Fitting a nanobody to a DKNYY family protein

The site on this DKNYY family protein, from an unclassified Flavobacterium, poses a mixed chemical problem. Its strands and loops carry aromatic and aliphatic side chains among charged and polar ones, so a binder must cover greasy surface while compensating any polar groups it removes from water.

Target sequence: MKYITILVFLFGLNMFAQDSIVMKQSKSVMFSNWYVFYADSTFKHYFQTDDGQMWFGVGNYEDKGRKRILKFKDPDLNFKWIVKAHYESNFERILTRKKSRFKSKDYYHTSRRKFVYFEPVKKQ

Starting nanobody: DVQLQASGGGSVQAGGSLRLSCVASQNISSINLMGWYRQVPGSQRERVALILLGYTDYAGSVEGRFTISRDNAKNSIYLQMNNLKPEDSAVYYCRAFLRGSYWGQGTQVTVSS

Backbone model:
Amino acid sequence: MKYITILVFLFGLNMFAQDSIVMKQSKSVMFSNWYVFYADSTFKHYFQTDDGQMWFGVGNYEDKGRKRILKFKDPDLNFKWIVKAHYESNFERILTRKKSRFKSKDYYHTSRRKFVYFEPVKKQ
Amino acid sequence: DVQLQASGGGSVQAGGSLRLSCVASQNISSINLMGWYRQVPGSQRERVALILLGYTDYAGSVEGRFTISRDNAKNSIYLQMNNLKPEDSAVYYCRAFLRGSYWGQGTQVTVSS
Repeated sequence: MKYITILVFLFGLNMFAQDSIVMKQSKSVMFSNWYVFYADSTFKHYFQTDDGQMWFGVGNYEDKGRKRILKFKDPDLNFKWIVKAHYESNFERILTRKKSRFKSKDYYHTSRRKFVYFEPVKKQ
Repeated sequence: DVQLQASGGGSVQAGGSLRLSCVASQNISSINLMGWYRQVPGSQRERVALILLGYTDYAGSVEGRFTISRDNAKNSIYLQMNNLKPEDSAVYYCRAFLRGSYWGQGTQVTVSS
């Protein structure tokens, strides 16, 4: 009883202590592409090129089976290349879970691949 | 409006170390993303290191040699630069990402062979 209670308590505390999950596009060249997912179903999107260009996005996500559907709010349409680089014309991006990673359509040209992957990042 | 003050540059022989500091004019606990960039004359600025909510990301050329860190109590970020090479010579800039982008004044790093 003591050990079972302690384990459930500690496990529950670990689950509730994690307030965000950071996912980074793997094998990116000359840019970094980050999503921060919060437990309240909001997200923040950080995209930076090596030469200092940036995009910041916010929105909500919804999980349907293996898919995480990102719905961007207040897109900055003045940066139309950024719109094409991050999501569909309806301001959505679909991430498909593959084990600990998300697989996604490649919107920003990094190679001839049709898909890119986002991987969890360890906290410092 | 965030003001950033970078310091710690200087001259060092190859293989040496330097630590850059960047102090912000306001509490950085509300600033999720900060980082370091560098620029060699005639080139565009390039990303060196980013820190996002305690998560770090490095340019491939500096990974394993440079460490970005954050101290919210001192409103500062740092760049510890070890095993410096002549190709690391540049003006280094710190940057804060809030609703816009804010740059510090540069600090020169010169690494002689």

All structures and changes in binding here came from computation, not measurement. Each round altered the best design so far, called the incumbent. The starting nanobody could not be placed on the target with confidence.

Round 1. Following Y55Q+D57M+R95Y, the binder was predicted to hold the target less tightly. The substitutions removed a ring and an acid from CDR2 and a positive charge from CDR3. Neither design had a reliable pose, so contacts could not explain the loss.

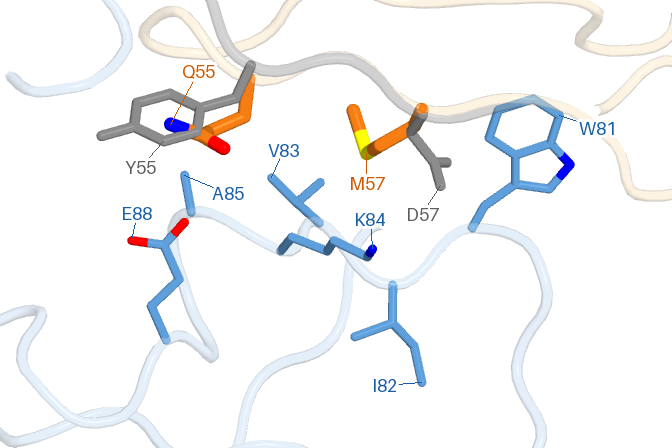
Y55Q+D57M near target W81, K84 and E88, with the old binder overlaid on the new pose, old side chains gray, new ones orange and target residues blue. In every panel, a dashed line is a polar contact in that particular model; the text follows the consensus of the predictions, so the two can differ.

Round 2. The L50F+I51F+Y55F variant's predicted affinity sank below the incumbent's. CDR2 gained aromatic bulk and lost a hydroxyl, but still had no dependable placement from which to read a cause.

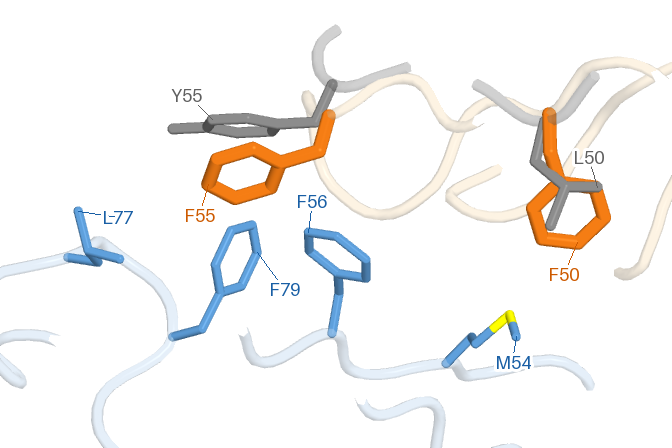
L50F+Y55F near target M54, F56 and F79, with the old binder overlaid on the new pose.

Round 3. In the L52F+D57N+F97Y variant, modelled recognition of the target was poorer. A larger hydrophobe and a neutralized acid in CDR2, with an added hydroxyl in CDR3, left the pose unresolved. The starting design remained the incumbent.

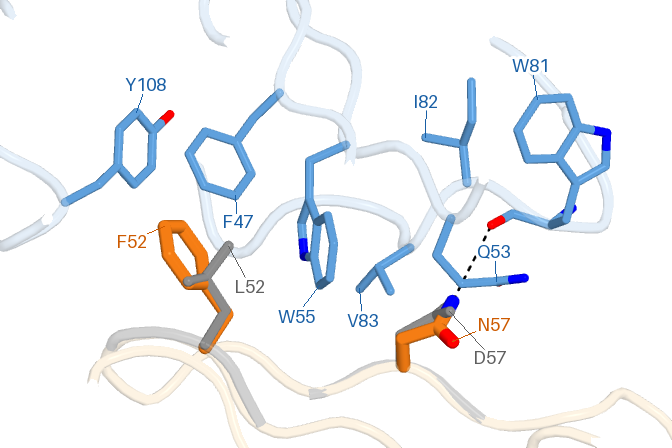
L52F+D57N near target F47, W55 and W81, with the old binder overlaid on the new pose.

Round 4. In predicted binding, L33F+G54D+Y58T made the binder superior to the incumbent, and all three substitutions were carried forward. A defined pose emerged. In CDR1, F33 lay against target W34, Y46 and Q48, a largely aromatic patch suited to a ring. In CDR2, D54 formed a salt bridge with target K123 and a backbone hydrogen bond with target Q124, while T58 made no lasting contact. No single substitution could be credited.

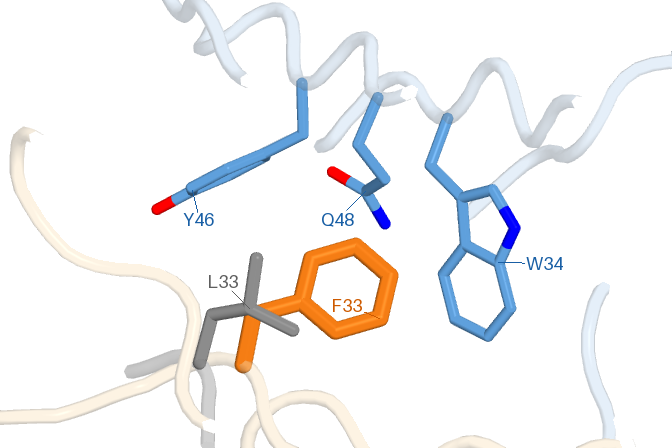
L33F beside target W34, Y46 and Q48.

Round 5. Following F33L+D54G, the binder was expected to bind far less tightly. This reversion removed the ring against target W34 and Y46 and the acid beside target K123, and the pose became uncertain. Y58T alone was therefore insufficient, implying that F33, D54 or both mattered.

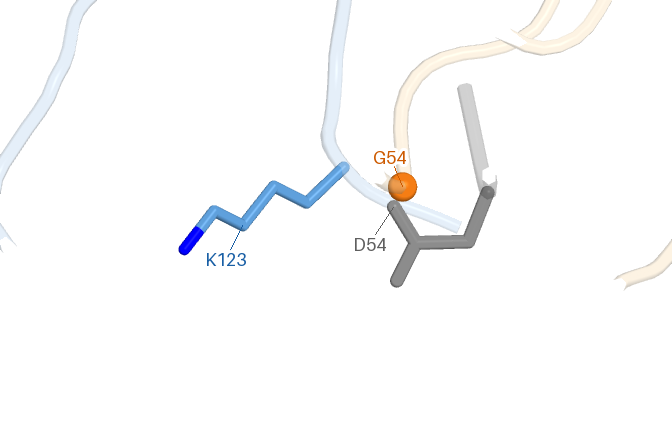
D54G beside target K123.

Round 6. The L50I+L52P variant's computed affinity fell far below the incumbent's. Both CDR2 leucines had rested on target W34, with L52 also reaching target Y46, and no reliable pose survived. Proline restricts the backbone and isoleucine branches closer to it than leucine does, so either could have spoiled the fit.

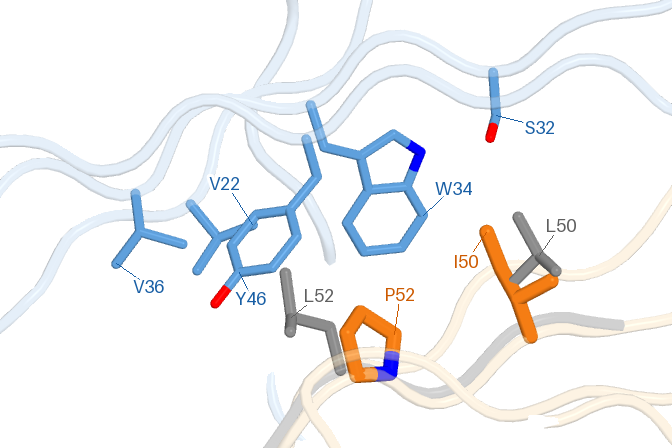
L50I+L52P overlaid on the earlier pose, near target W34, V36 and Y46.

Round 7. In the L52F+D57N+F97Y variant, now built on the newer incumbent, predicted recognition was far poorer. Binder L52 had covered target W34 and Y46, binder D57 had paired with target K24, and binder F97 had met target Q48 and M54. The variant had no clear placement. Asparagine cannot keep a salt bridge, though the bulkier side chains may also have contributed.

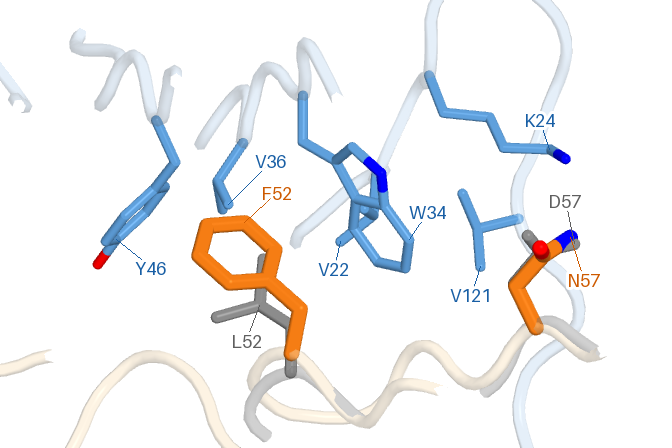
L52F+D57N overlaid on the earlier pose, near target K24, W34 and Y46.

Round 8. In modelled binding, T56A made the binder superior to the incumbent, and it was kept. Like threonine, alanine at this CDR2 position formed a backbone hydrogen bond with target K122 and touched target Q124, so the hydroxyl and branch appeared dispensable. Elsewhere, binder R95 gained contact with target Q48. The unchanged local contacts did not explain the gain.

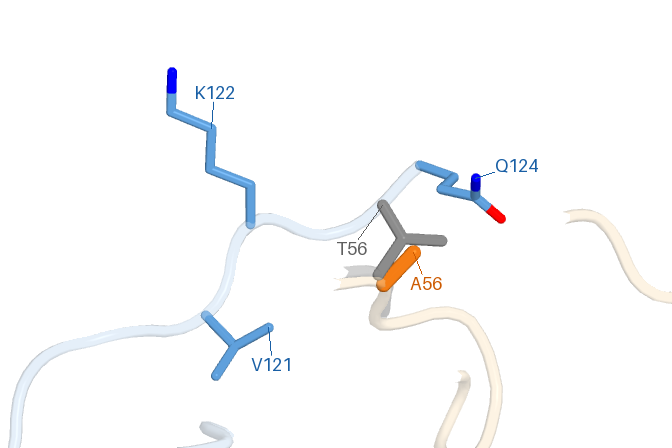
T56A beside target V121, K122 and Q124.

Round 9. Following Y55D+F97M+L98Y, binding was predicted to be much weaker. Binder Y55 had hydrogen-bonded to target S20 and lain against V22, V121, K122 and K123. In CDR3, F97 had by now met target Y46, M54 and F56, while binder L98 only grazed M54. The pose lost definition, plausibly because a short acid replaced a ring beside the valines, although that change was not isolated.

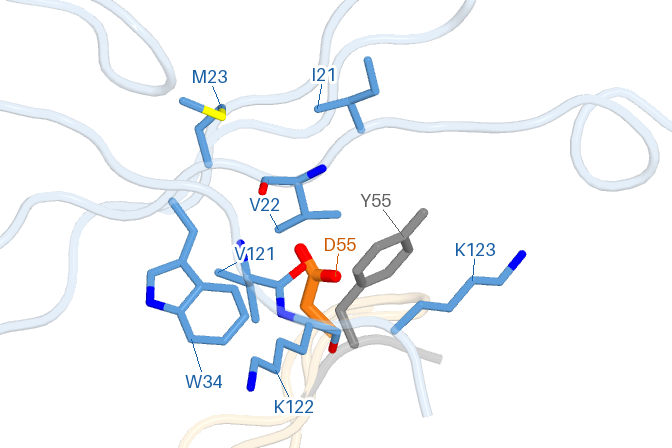
Y55D overlaid on the earlier pose, near target V22, V121, K122 and K123.

Round 10. The D57F+L98M+R99Y variant's expected affinity dropped far below the incumbent's. Binder L98 had made little contact, but D57 and R99 had formed salt bridges with target K24 and D76, respectively. Aromatic rings cannot replace those charges, which may explain why no dependable pose remained.

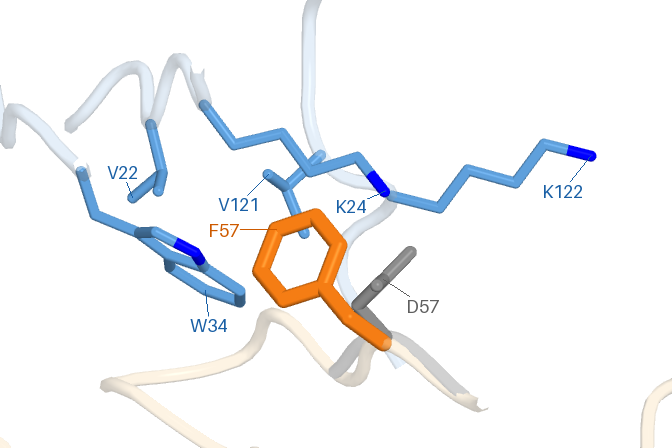
D57F overlaid on the earlier pose, near target V22, K24 and W34.

Round 11. In the N32D+F97S variant, predicted recognition was better, and it became the incumbent. In CDR1, N32 had only brushed target K44 and Y46, whereas D32 formed a salt bridge with the lysine and a hydrogen bond with the tyrosine. In CDR3, S97 gave up the ring's contacts with target Y46 and F56, kept M54 and hydrogen-bonded to Q48. Better polar pairing probably helped, at one position or both.

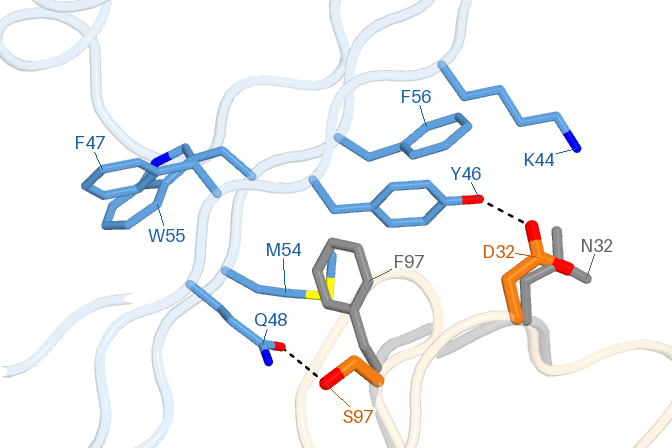
N32D+F97S beside target K44, Y46, Q48 and M54.

Round 12. In computed binding, L52G+T58Y+S97Y made the binder far inferior to the incumbent. Glycine removed the side chain covering target W34, V36 and Y46, and a bulky tyrosine replaced the serine bonded to target Q48. Either could have caused the loss of a clear pose. Binder T58 had no persistent contact, leaving its role unclear.

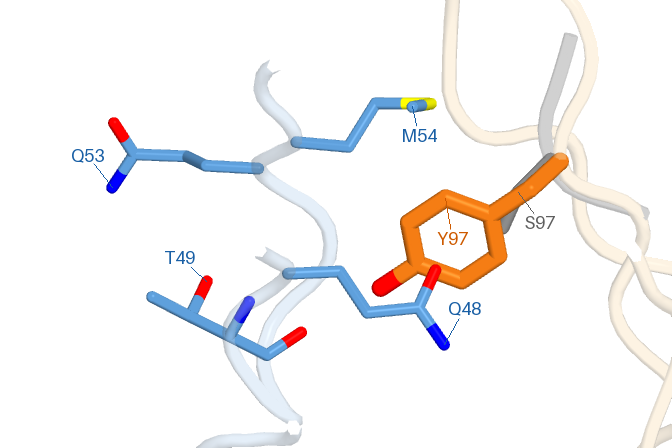
S97Y overlaid on the earlier pose, near target Q48, Q53 and M54.

Round 13. Following D54E, the binder was predicted to bind about as tightly as the incumbent. Glutamate preserved the salt bridge to target K123 and the backbone bond to Q124, suggesting that the site tolerated a longer acid. The incumbent kept D54.

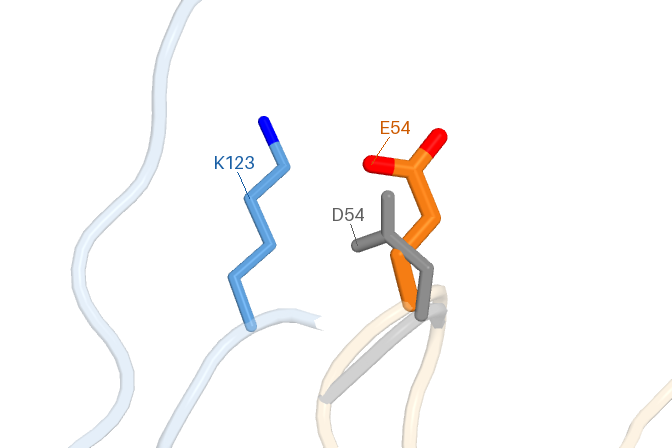
D54E beside target K123.

Round 14. The F33L+L52R+D54E variant's predicted affinity sank far below the incumbent's, with no trustworthy pose. Since D54E alone had been tolerated, suspicion fell on the other substitutions. Binder F33 and L52 had both covered target W34 and Y46, and the variant removed a ring and introduced a charge there.

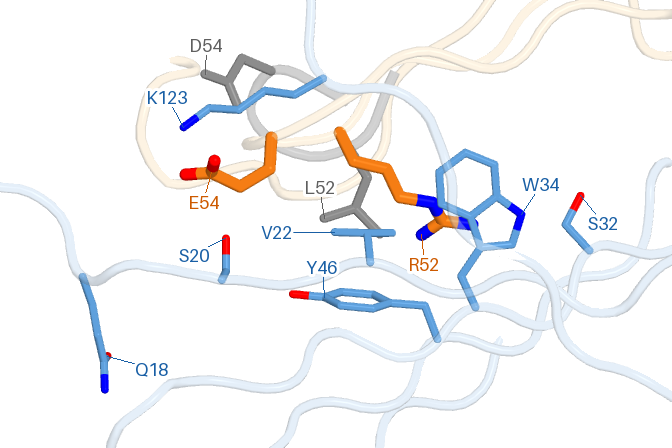
L52R+D54E overlaid on the earlier pose, near target W34, Y46 and K123.

Round 15. In the L53I+D54E+D57N variant, modelled recognition was much poorer and the placement uncertain. Binder L53 had only skimmed target S20, V36 and Y38, and D54E alone had changed little. Losing the salt bridge from binder D57 to target K24 was thus the likeliest cause, though unproven.

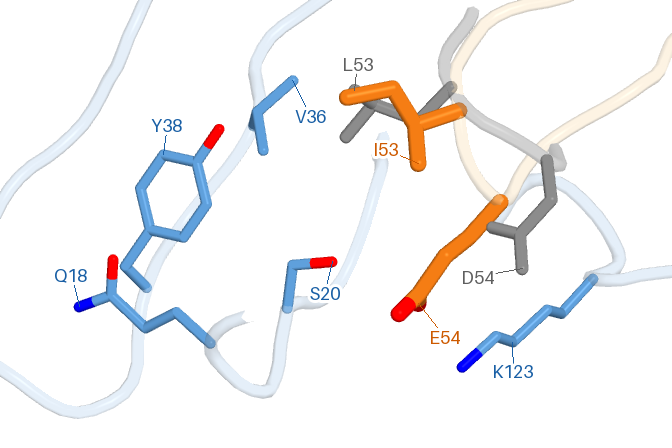
L53I+D54E overlaid on the earlier pose, near target S20, Y38 and K123.

Round 16. In predicted binding, D54L left the binder far inferior to the incumbent. Leucine could not pair with the charge of target K123 as aspartate had, and the pose was no longer reliable. Set beside the tolerated glutamate, this single substitution suggested that negative charge mattered more here than exact length.

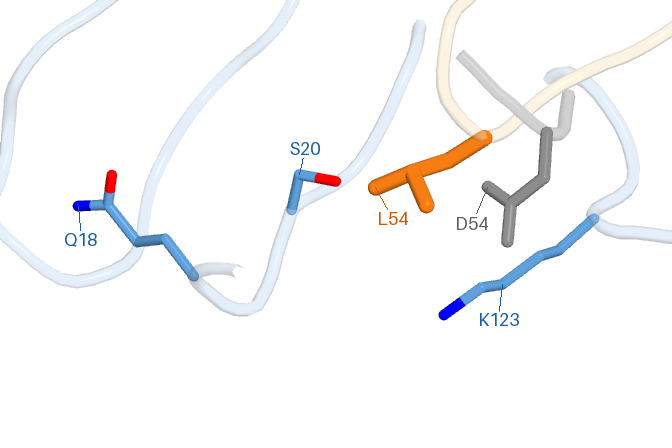
D54L overlaid on the earlier pose, near target Q18, S20 and K123.

Round 17. Following L52F+R95V+R99A, the binder was expected to bind far less tightly. In a shifted pose, F52 kept target V36 and Y46 but lost W34, as did binder L50. V95 touched target M54 but lacked arginine's hydrogen bonds to the backbone of target T49 and Q53. A99 grazed target F79, whereas R99 had by then had no steady partner. Framework R47 lost its bonds to the backbone of target S28 and F31. New contacts, from binder Y37 to target T49 and G52 and from binder L50 to target Q48, apparently did not compensate.

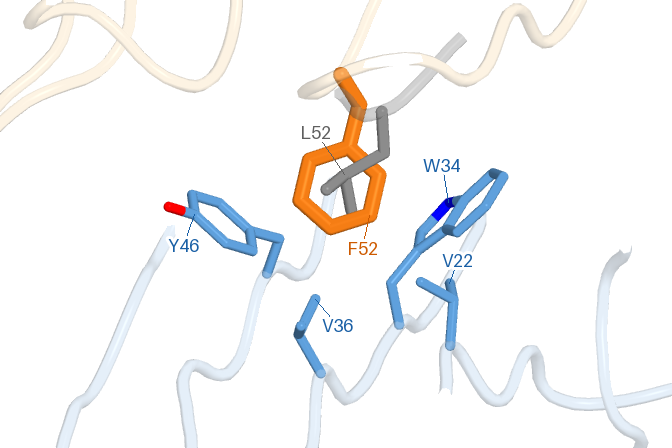
L52F beside target V22, W34, V36 and Y46.

Round 18. The A56I+D57N+R99Y variant's computed affinity fell far below the incumbent's, and its pose was unresolved. Binder A56 had bonded to the backbone of target K122, where isoleucine may have crowded the fit, and D57N again removed the charge facing target K24. Binder R99 had no stable contact to lose.

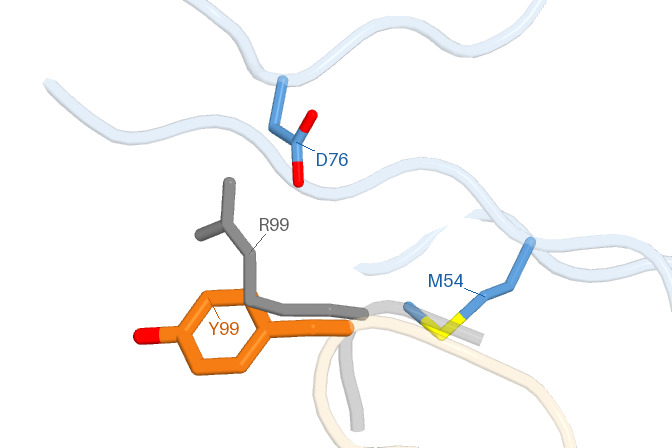
R99Y overlaid on the earlier pose, near target M54 and D76.

The best design was that of round 11, carrying N32D+L33F+G54D+T56A+Y58T+F97S. It was predicted to bind far better than the start, through a confidently modelled interface.

Final nanobody: DVQLQASGGGSVQAGGSLRLSCVASQNISSIDFMGWYRQVPGSQRERVALILLDYADTAGSVEGRFTISRDNAKNSIYLQMNNLKPEDSAVYYCRASLRGSYWGQGTQVTVSS

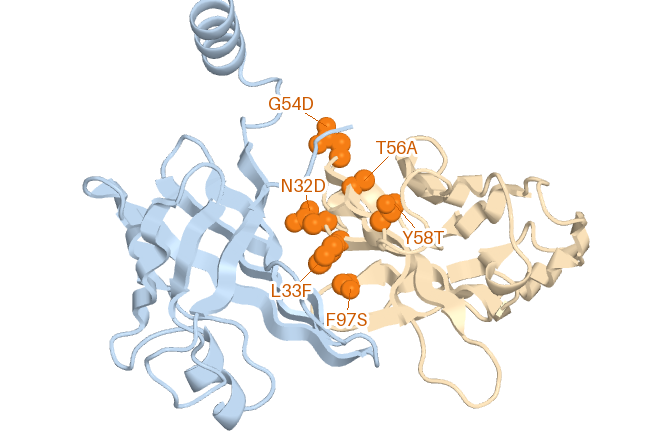
The final complex, with the target pale blue, the binder pale orange and side chains that differ from the start as orange spheres.

The predictions favored a hydrophobic core of binder F33, L50 and L52 over the target patch around W34 and Y46. Around it, they favored acids at binder positions 32, 54 and 57, facing target K44, K123 and K24, respectively. The evidence was cleanest at 54, where either acid served. Binder Y55 laid a ring against target V22 and V121, and alanine was preferred to threonine at binder position 56. Framework R47 and CDR3 residues R95, S97 and S101 supplied hydrogen bonds, many to the target's backbone.

The predictions disfavored a hydrophobe at binder position 54. Less certainly, because these substitutions came in groups, they also argued against neutralizing D57, removing the rings at 33 and 55, replacing L52 or shortening R95.